Designing a minibinder against a DUF4157 protein

The target was a DUF4157 domain-containing protein from Bacteriovoracaceae. Its site, formed mostly by helices and loops, mixed aromatic and aliphatic side chains with charged ones.

Target sequence: MKKLSLFLLTVMSLNLFANGPAPAQLRYTEEFILEQVLKLKNWEYRPDVPMPSFHYASKTPLEVFQNAIEEQWGMRPDLITNAFAVKHNMIFILDEAVYYESKGRCMDDSVAHELTHYVQSKYRGWDMNDDSLEWDAIDIQTQFREKFCK

Starting binder, 91 residues: DDDDDDDDFENAKLKISIDEDKGRFDLEYFYRTNGRDHIIVVFYDNDDGDPFAFYFIKRFLSMLEKLYKKKNYKILLRLILRMIDQFDLDV

This is the structural model for those sequences.
């Protein structure tokens, strides 16, 4: 049995992705970003409220996103984008580095946006059908970006 | 459940124009809330020739059209606003 031949085939298959986009990296931890979101909202951290799970597009099967968001969006998306799946307590983040670097942003501000929806829902029990909550999340994201993405 | 706001969006209209050769798109979304007409106009030009950025945007636009066909106008508005901020688009 020639393990070297199998290894070479495996390595060459992995190298098919060497020319694709690299995943973006967070500058800060998810916990730090939550802390800043709460500080910007002047809200207290609640250790009794379960943290969301974080799912970055480069590591997440599309079906996982579809199953989590279908009820909330009324459709099965054909790509992963930034979202908070309220029922499942899941945050999905598009982590393509080229997207953030070419736009002068950091992925951390997108995480802040979805964490704002997390605290709106899970800390305060606000009605996530209220359109003003999207403006609130954009506002928090903008403030985070100005402080931390420069 | 008691979301009467959906009737405010009954006249919503989405128009998307994509120029694949130039990597550009225009989006117009007309909607009415509380008796007031609104319009969002979005422009994108892939000047840097970034194939991944435009590829993702095209797929996102396809998702918006699916929401429009299903008449999910309130969700459609939310995702247009997210797209503008997420992609830093011109409005």
């Amino acid at each position: 049995m020639k393990k070297l031949s199998l290894f070479l085939l495996t390595v060459m298959s992995l190298n098919l992705f060497a020319n694709g986009p690299a995943p973006a990296q967070l500058r800060y931890t998810e916990e730090f970003i939550l802390e800043q979101v709460l500080k910007l909202k002047n809200w207290e951290y609640r250790p009794d409220v379960p943290m969301p799970s974080f799912h970055y597009a480069s590591k997440t099967p599309l079906e996982v996103f579809q199953n989590a968001i279908e009820e909330q969006w009324g459709m099965r998306p054909d790509l992963i984008t930034n979202a908070f799946a309220v029922k499942h307590n899941m945050i999905f983040i598009l982590d393509e580095a080229v997207y953030y670097e070419s736009k002068g942003r950091c992925m951390d501000d997108s995480v802040a946006h979805e964490l704002t929806h997390y605290v709106q829902s899970k800390y305060r029990g606000w009605d996530m059908n209220d359109d003003s909550l999207e403006w609130d999340a954009i506002d928090i994201q903008t403030q985070f970006r100005e402080k931390f993405c420069k | 459940d008691d979301d009467d706001d959906d009737d405010d969006f009954e006249n919503a209209k989405l128009k998307i124009s994509i120029d694949e050769d130039k990597g550009r798109f225009d989006l117009e979304y007309f909607y009415r809330t509380n008796g007031r007409d609104h319009i969002i106009v979005v422009f994108y030009d892939n000047d840097d020739g970034d194939p991944f950025a435009f590829y993702f945007i095209k797929r996102f636009l396809s998702m918006l059209e699916k929401l429009y066909k299903k008449k999910n106008y309130k969700i459609l508005l939310r995702l247009i606003l997210r797209m503008i901020d997420q992609f830093d688009l011109d409005v």

The binder met this site mainly through its second and third helices. All structures and binding changes here came from computation, not experiment. Each mutant carried one or more swaps in the binder and was compared with the working design, the best one so far.

The first mutant, R78M, replaced a third-helix arginine that rested against target N129. Predicted affinity stayed about level, and the swap was not kept. Methionine touched target W73 and E134 instead, a gain perhaps offset by contacts lost along the second helix.

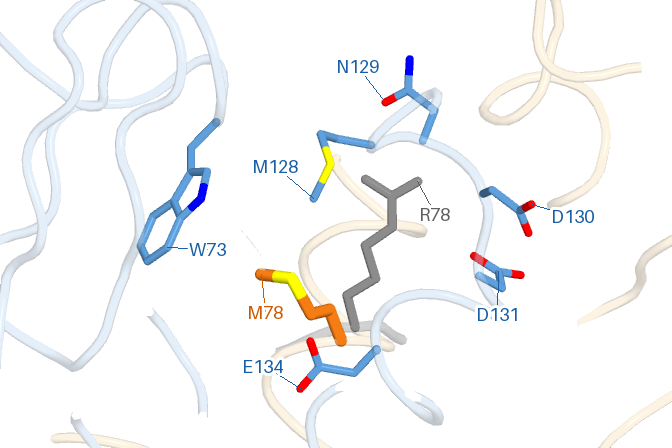
R78M near target W73, N129 and E134, with the old side chain gray, the new one orange and target residues blue. In every panel, a dashed line is a polar contact in that particular model; the discussion ignores those that don't recur across predictions.

In the second helix, R59E+M63I changed an arginine touching target L79 and the D78 backbone, and a methionine lying against target W73, M75 and P77. The pair was expected to reduce affinity. No reliable pose emerged, so neither swap could be singled out.

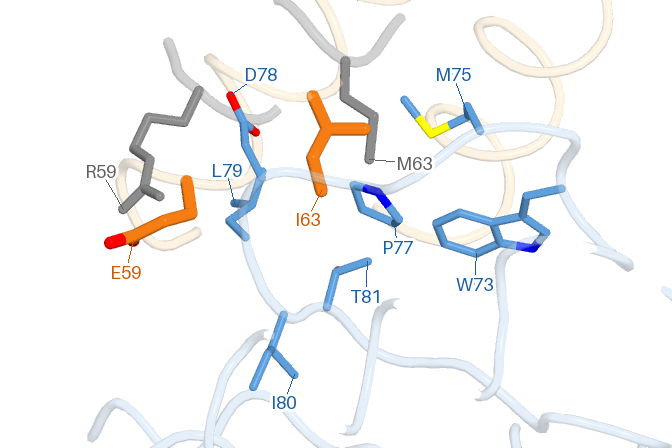
R59E+M63I laid onto the earlier pose, near target W73, M75, D78 and L79.

R59V changed that arginine alone, and made little difference to predicted affinity. Valine still touched target L79, suggesting that the hydrogen bond to target D78 was dispensable. The starting design stayed.

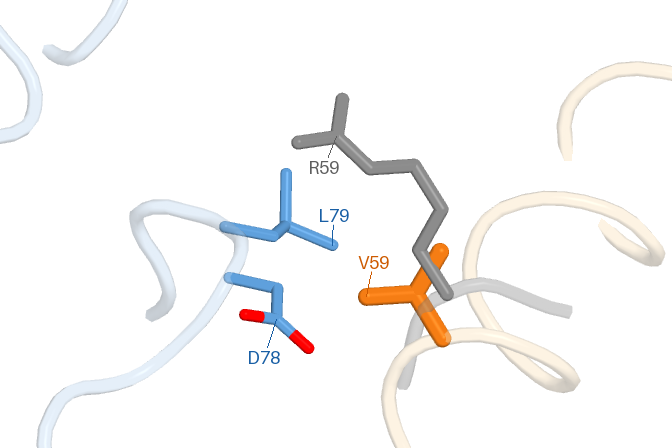
R59V beside target D78 and L79.

F52L+L67R altered both ends of the second helix, where F52 touched target P21 and V98, and L67 touched target M75. A large drop in affinity was expected, and the binder could not be placed with confidence. Putting charge against methionine may have hurt, as may removing the ring.

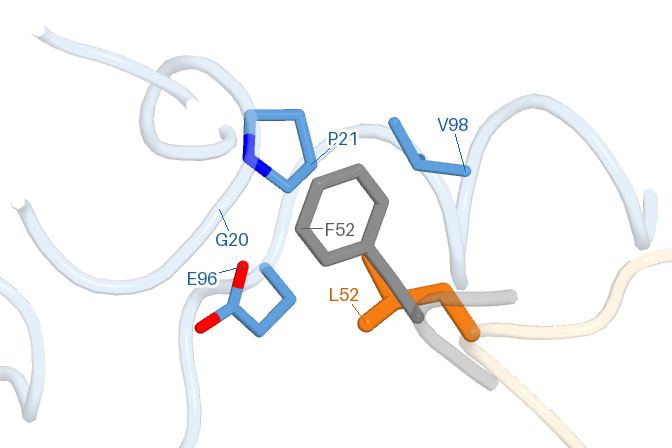
F52L near target P21, E96 and V98.

R82K replaced a third-helix arginine that formed salt bridges with target E114 and E134 and hydrogen bonds with target H117 and the N82 backbone. Modelled affinity hardly moved, and arginine stayed. Lysine retained the links to target E114 and N82, which apparently sufficed in this design.

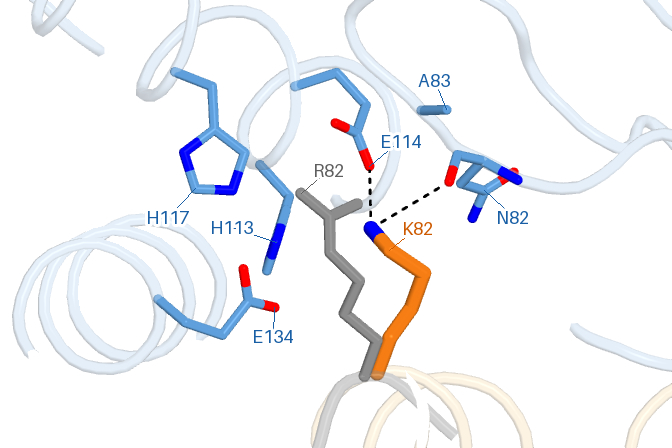
R82K among target N82, E114, H117 and E134.

L79K+F87V changed third-helix residues resting on target W73 and Y99, respectively. This mutant was expected to leave affinity much the same and was set aside. Lysine still touched target W73 and hydrogen-bonded to target T81 and the N82 backbone, possibly compensating for valine only grazing target Y99 and K103.

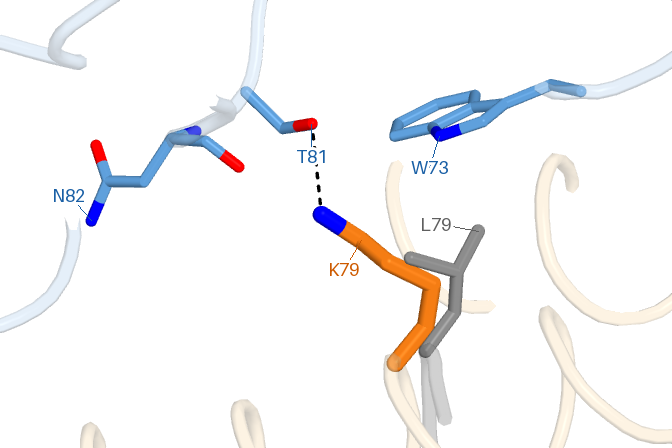
Binder L79K near target W73, T81 and N82.

M63V+K66E+I75V came next. Binder M63 lay against target W73, M75 and P77, binder K66 touched target M75 and paired with D78, and binder I75 touched target W73. Together the swaps were expected to enhance affinity greatly, and this became the working design. The new residues touched target P77, M75 and W73, respectively. Elsewhere, binder R59 traded its bond to target D78 for a salt bridge with E96, and binder F60 reached target L79 and Y99. Smaller side chains may have let the helix settle differently, though no swap was tested alone.

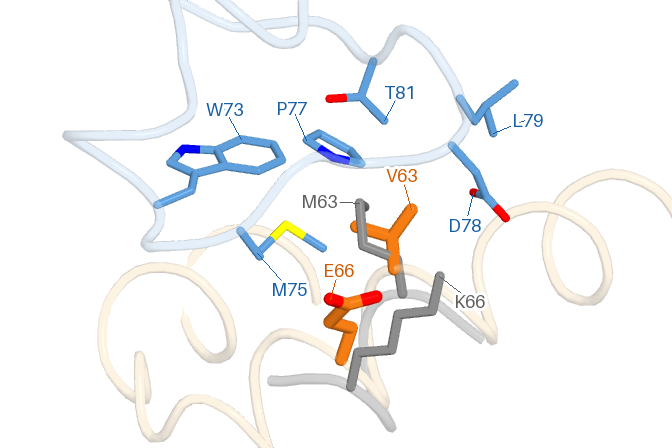
M63V and K66E near target W73, M75, P77 and D78.

D50N+R82K altered a loop aspartate hydrogen-bonded to target S102, and the arginine held by target N82, H113, E114, H117 and E134. Predicted affinity fell sharply. Asparagine preserved the loop's hydrogen bond, whereas lysine lost both histidines and the salt bridge to target E134, making it the likelier cause.

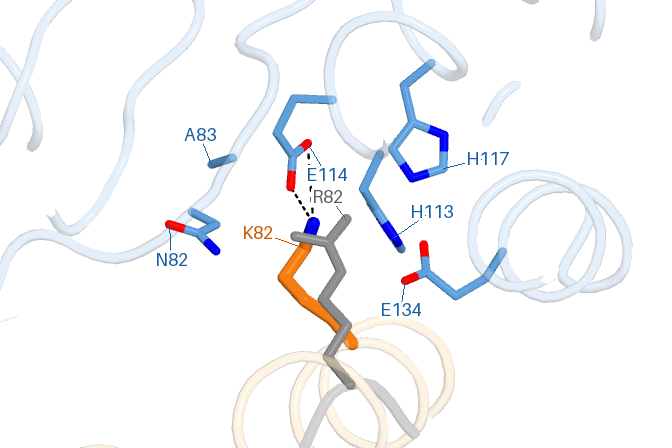
R82K beside target H113, E114, H117 and E134.

R82K then changed the same arginine by itself. It was expected to reduce affinity greatly, so the loss did not require D50N. Lysine touched only target N82 and E114, and binder R59 again lost target E96. A swap tolerated earlier had become costly, perhaps because the new arrangement depended on arginine's broad guanidinium group bonding in several directions.

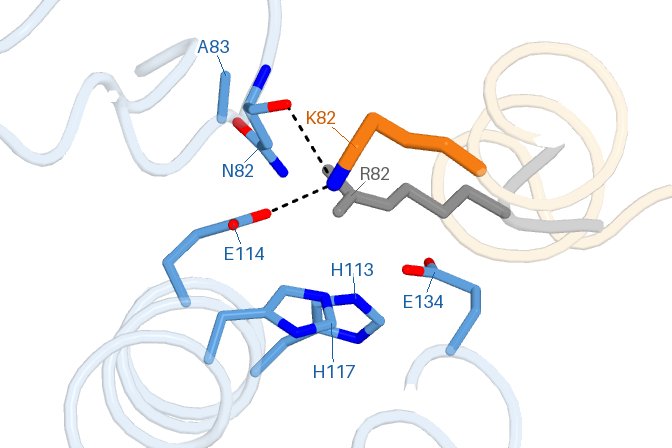
R82K with target N82, H113, E114 and E134.

F52W+N72D changed the phenylalanine on target V98 and a loop asparagine hydrogen-bonded to the target W73 backbone. Computed affinity dropped steeply. There was no dependable pose to show whether added bulk or added charge was responsible.

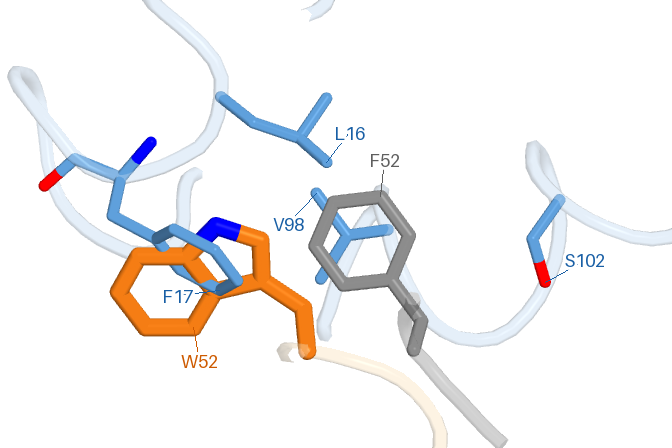
F52W laid onto the earlier pose, near target L16, F17, V98 and S102.

F52L+N72V put aliphatic side chains at those same contacts and was expected to reduce affinity markedly. Leucine touched target P21 and V98, while valine met target W73 without the hydrogen bond. That missing bond may have mattered, as may the lost links from binder R59, F60 and S62 to target E96, Y99 and D78.

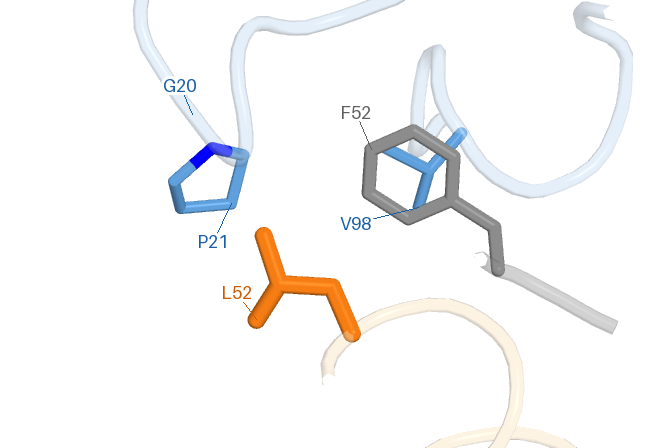
F52L near target P21 and V98, with the old binder laid onto the new pose.

In D50N+R78M+D88G, the original D50 bonded to target S102, R78 touched target E134 and the M128 backbone, and loop residue D88 grazed target R105. The prediction was a large loss of affinity. The pose shifted, and the hydrogen bonds to target S102 and M128 disappeared, although methionine still met target E134. These polar links may have helped position the binder.

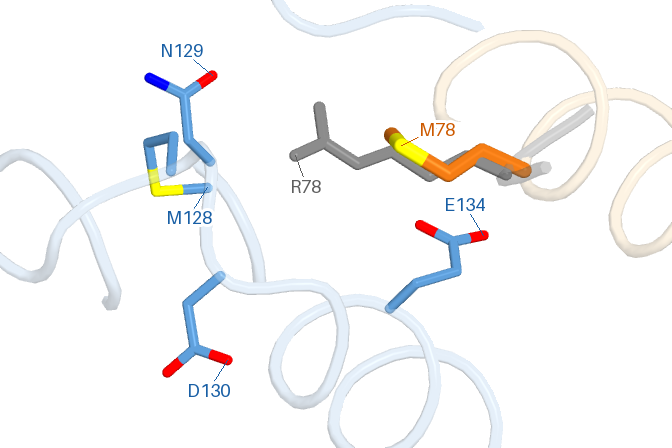
R78M beside target M128, N129, D130 and E134.

L67Y+N72Y+R82H replaced the leucine on target W73 and M75, the asparagine on target W73, and the arginine bridging target E114 and E134. The combination was expected to reduce affinity severely and gave no trustworthy pose. Histidine, shorter and mostly neutral, probably suited the glutamates poorly, but the tyrosines could also have crowded the interface.

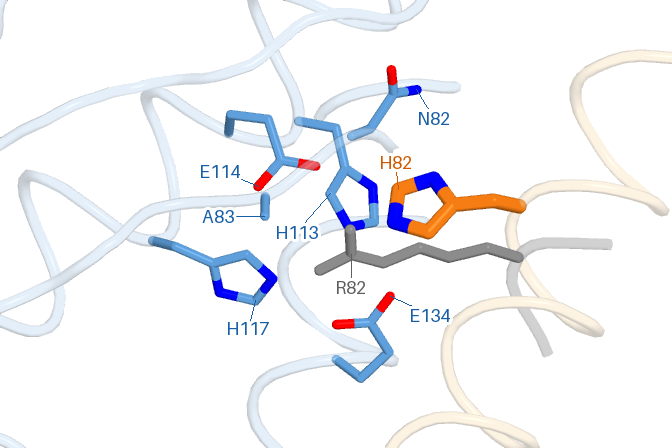
R82H among target H113, E114, H117 and E134.

A53V enlarged a second-helix alanine that had no steady contact with the target. It was expected to enhance affinity and joined the working design. Valine only brushed target S102, while binder F56 and V63 lost target L94 and P77, so the contacts did not explain the gain.

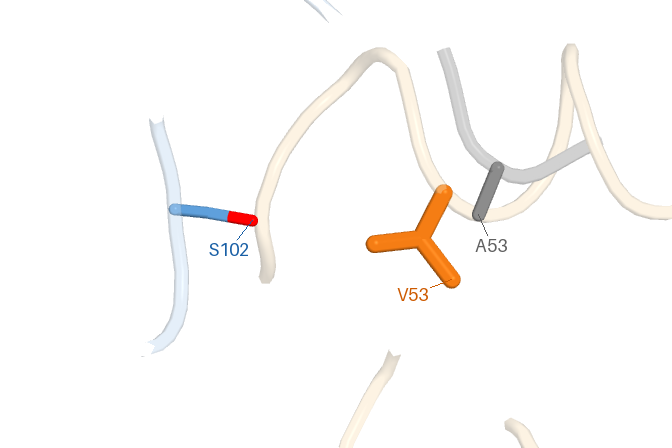
A53V beside target S102.

F52L+F56H+R59E changed one face of the second helix. F52 touched target V98, F56 lay on target E96, V98 and Y99, and R59 touched target L79 and paired with E96. Much weaker binding was predicted, with the pose left uncertain. Repulsion between the new glutamate and target E96 was one plausible contributor.

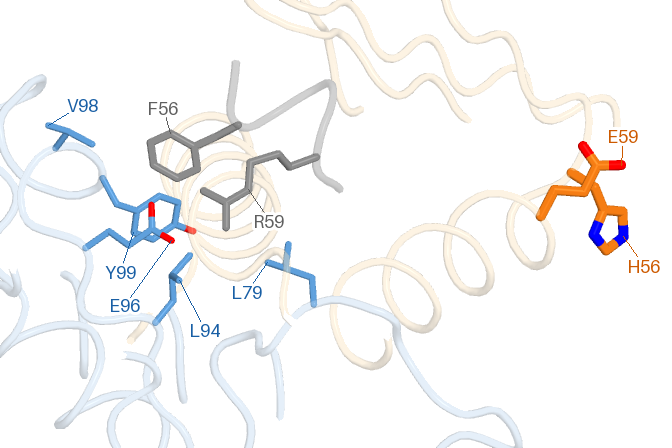
F56H and R59E laid onto the earlier pose, near target L79, E96, V98 and Y99.

F52M+N72R revisited the residues contacting target V98 and the W73 backbone. Expected to enhance affinity, both swaps were carried forward. Methionine kept target V98, while arginine lay against target W73 and hydrogen-bonded to the Q72 backbone. Arginine's length may have allowed both packing and bonding, though its share of the gain was unknown.

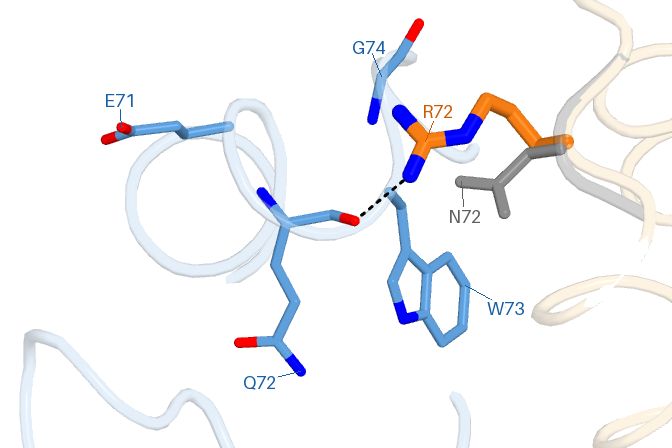
N72R near target E71, Q72, W73 and G74.

T33R+D50N+R82K changed a strand threonine grazing target D131, the aspartate on target S102, and the arginine between target E114 and E134. This mutant was expected to reduce affinity greatly. R33 gained a salt bridge to target D131 and N50 touched target V98, but lysine lost the histidines and the bridge to target E134, and binder R59 lost target E96. Given its earlier effect alone, R82K was the likeliest cause.

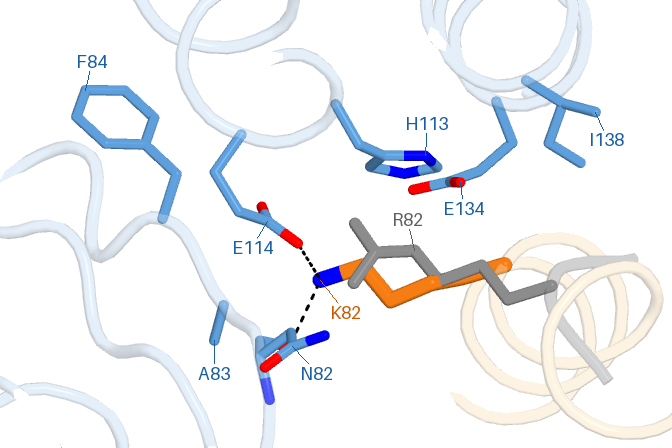
R82K near target N82, H113, E114 and E134.

The best design carried F52M+A53V+M63V+K66E+N72R+I75V and was predicted to bind far more strongly than the start.

Final sequence: DDDDDDDDFENAKLKISIDEDKGRFDLEYFYRTNGRDHIIVVFYDNDDGDPMVFYFIKRFLSVLEELYKKKRYKVLLRLILRMIDQFDLDV

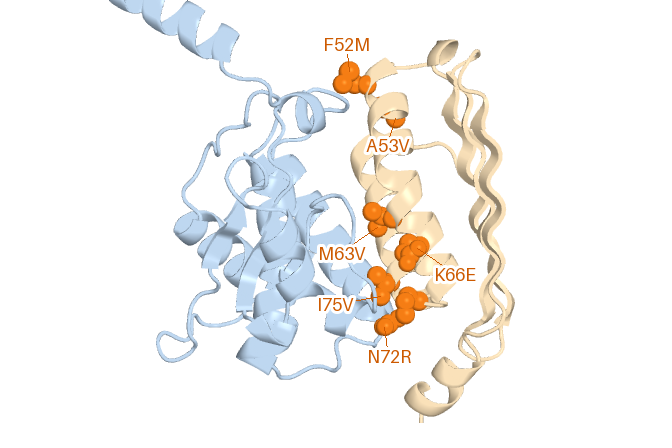
The final complex, with the target pale blue, the binder pale orange and side chains changed from the start as orange spheres.

The predictions favored arginine at binder position 82, reaching target H113, E114, H117 and E134, and at 59, pairing with target E96. Both tolerated a substitution in the starting design, but every later mutant that changed either fared far worse. Hydrophobic contacts carried much of the rest: binder M52, F56, F60 and F87 around target V98 and Y99, binder L67, V75 and L79 around target W73 and M75, and binder L81 on target W135. Binder R78 and D85 supplied opposite charges for target D131 and R145.

The predictions also favored valine at binder position 53, valines at 63 and 75 together with glutamate at 66, and methionine at 52 together with arginine at 72. They argued against lysine at 82 in the improved interface and, on evidence from combined swaps only, against histidine there, glutamate at 59, leucine or tryptophan at 52, arginine or tyrosine at 67, and aspartate, valine or tyrosine at 72.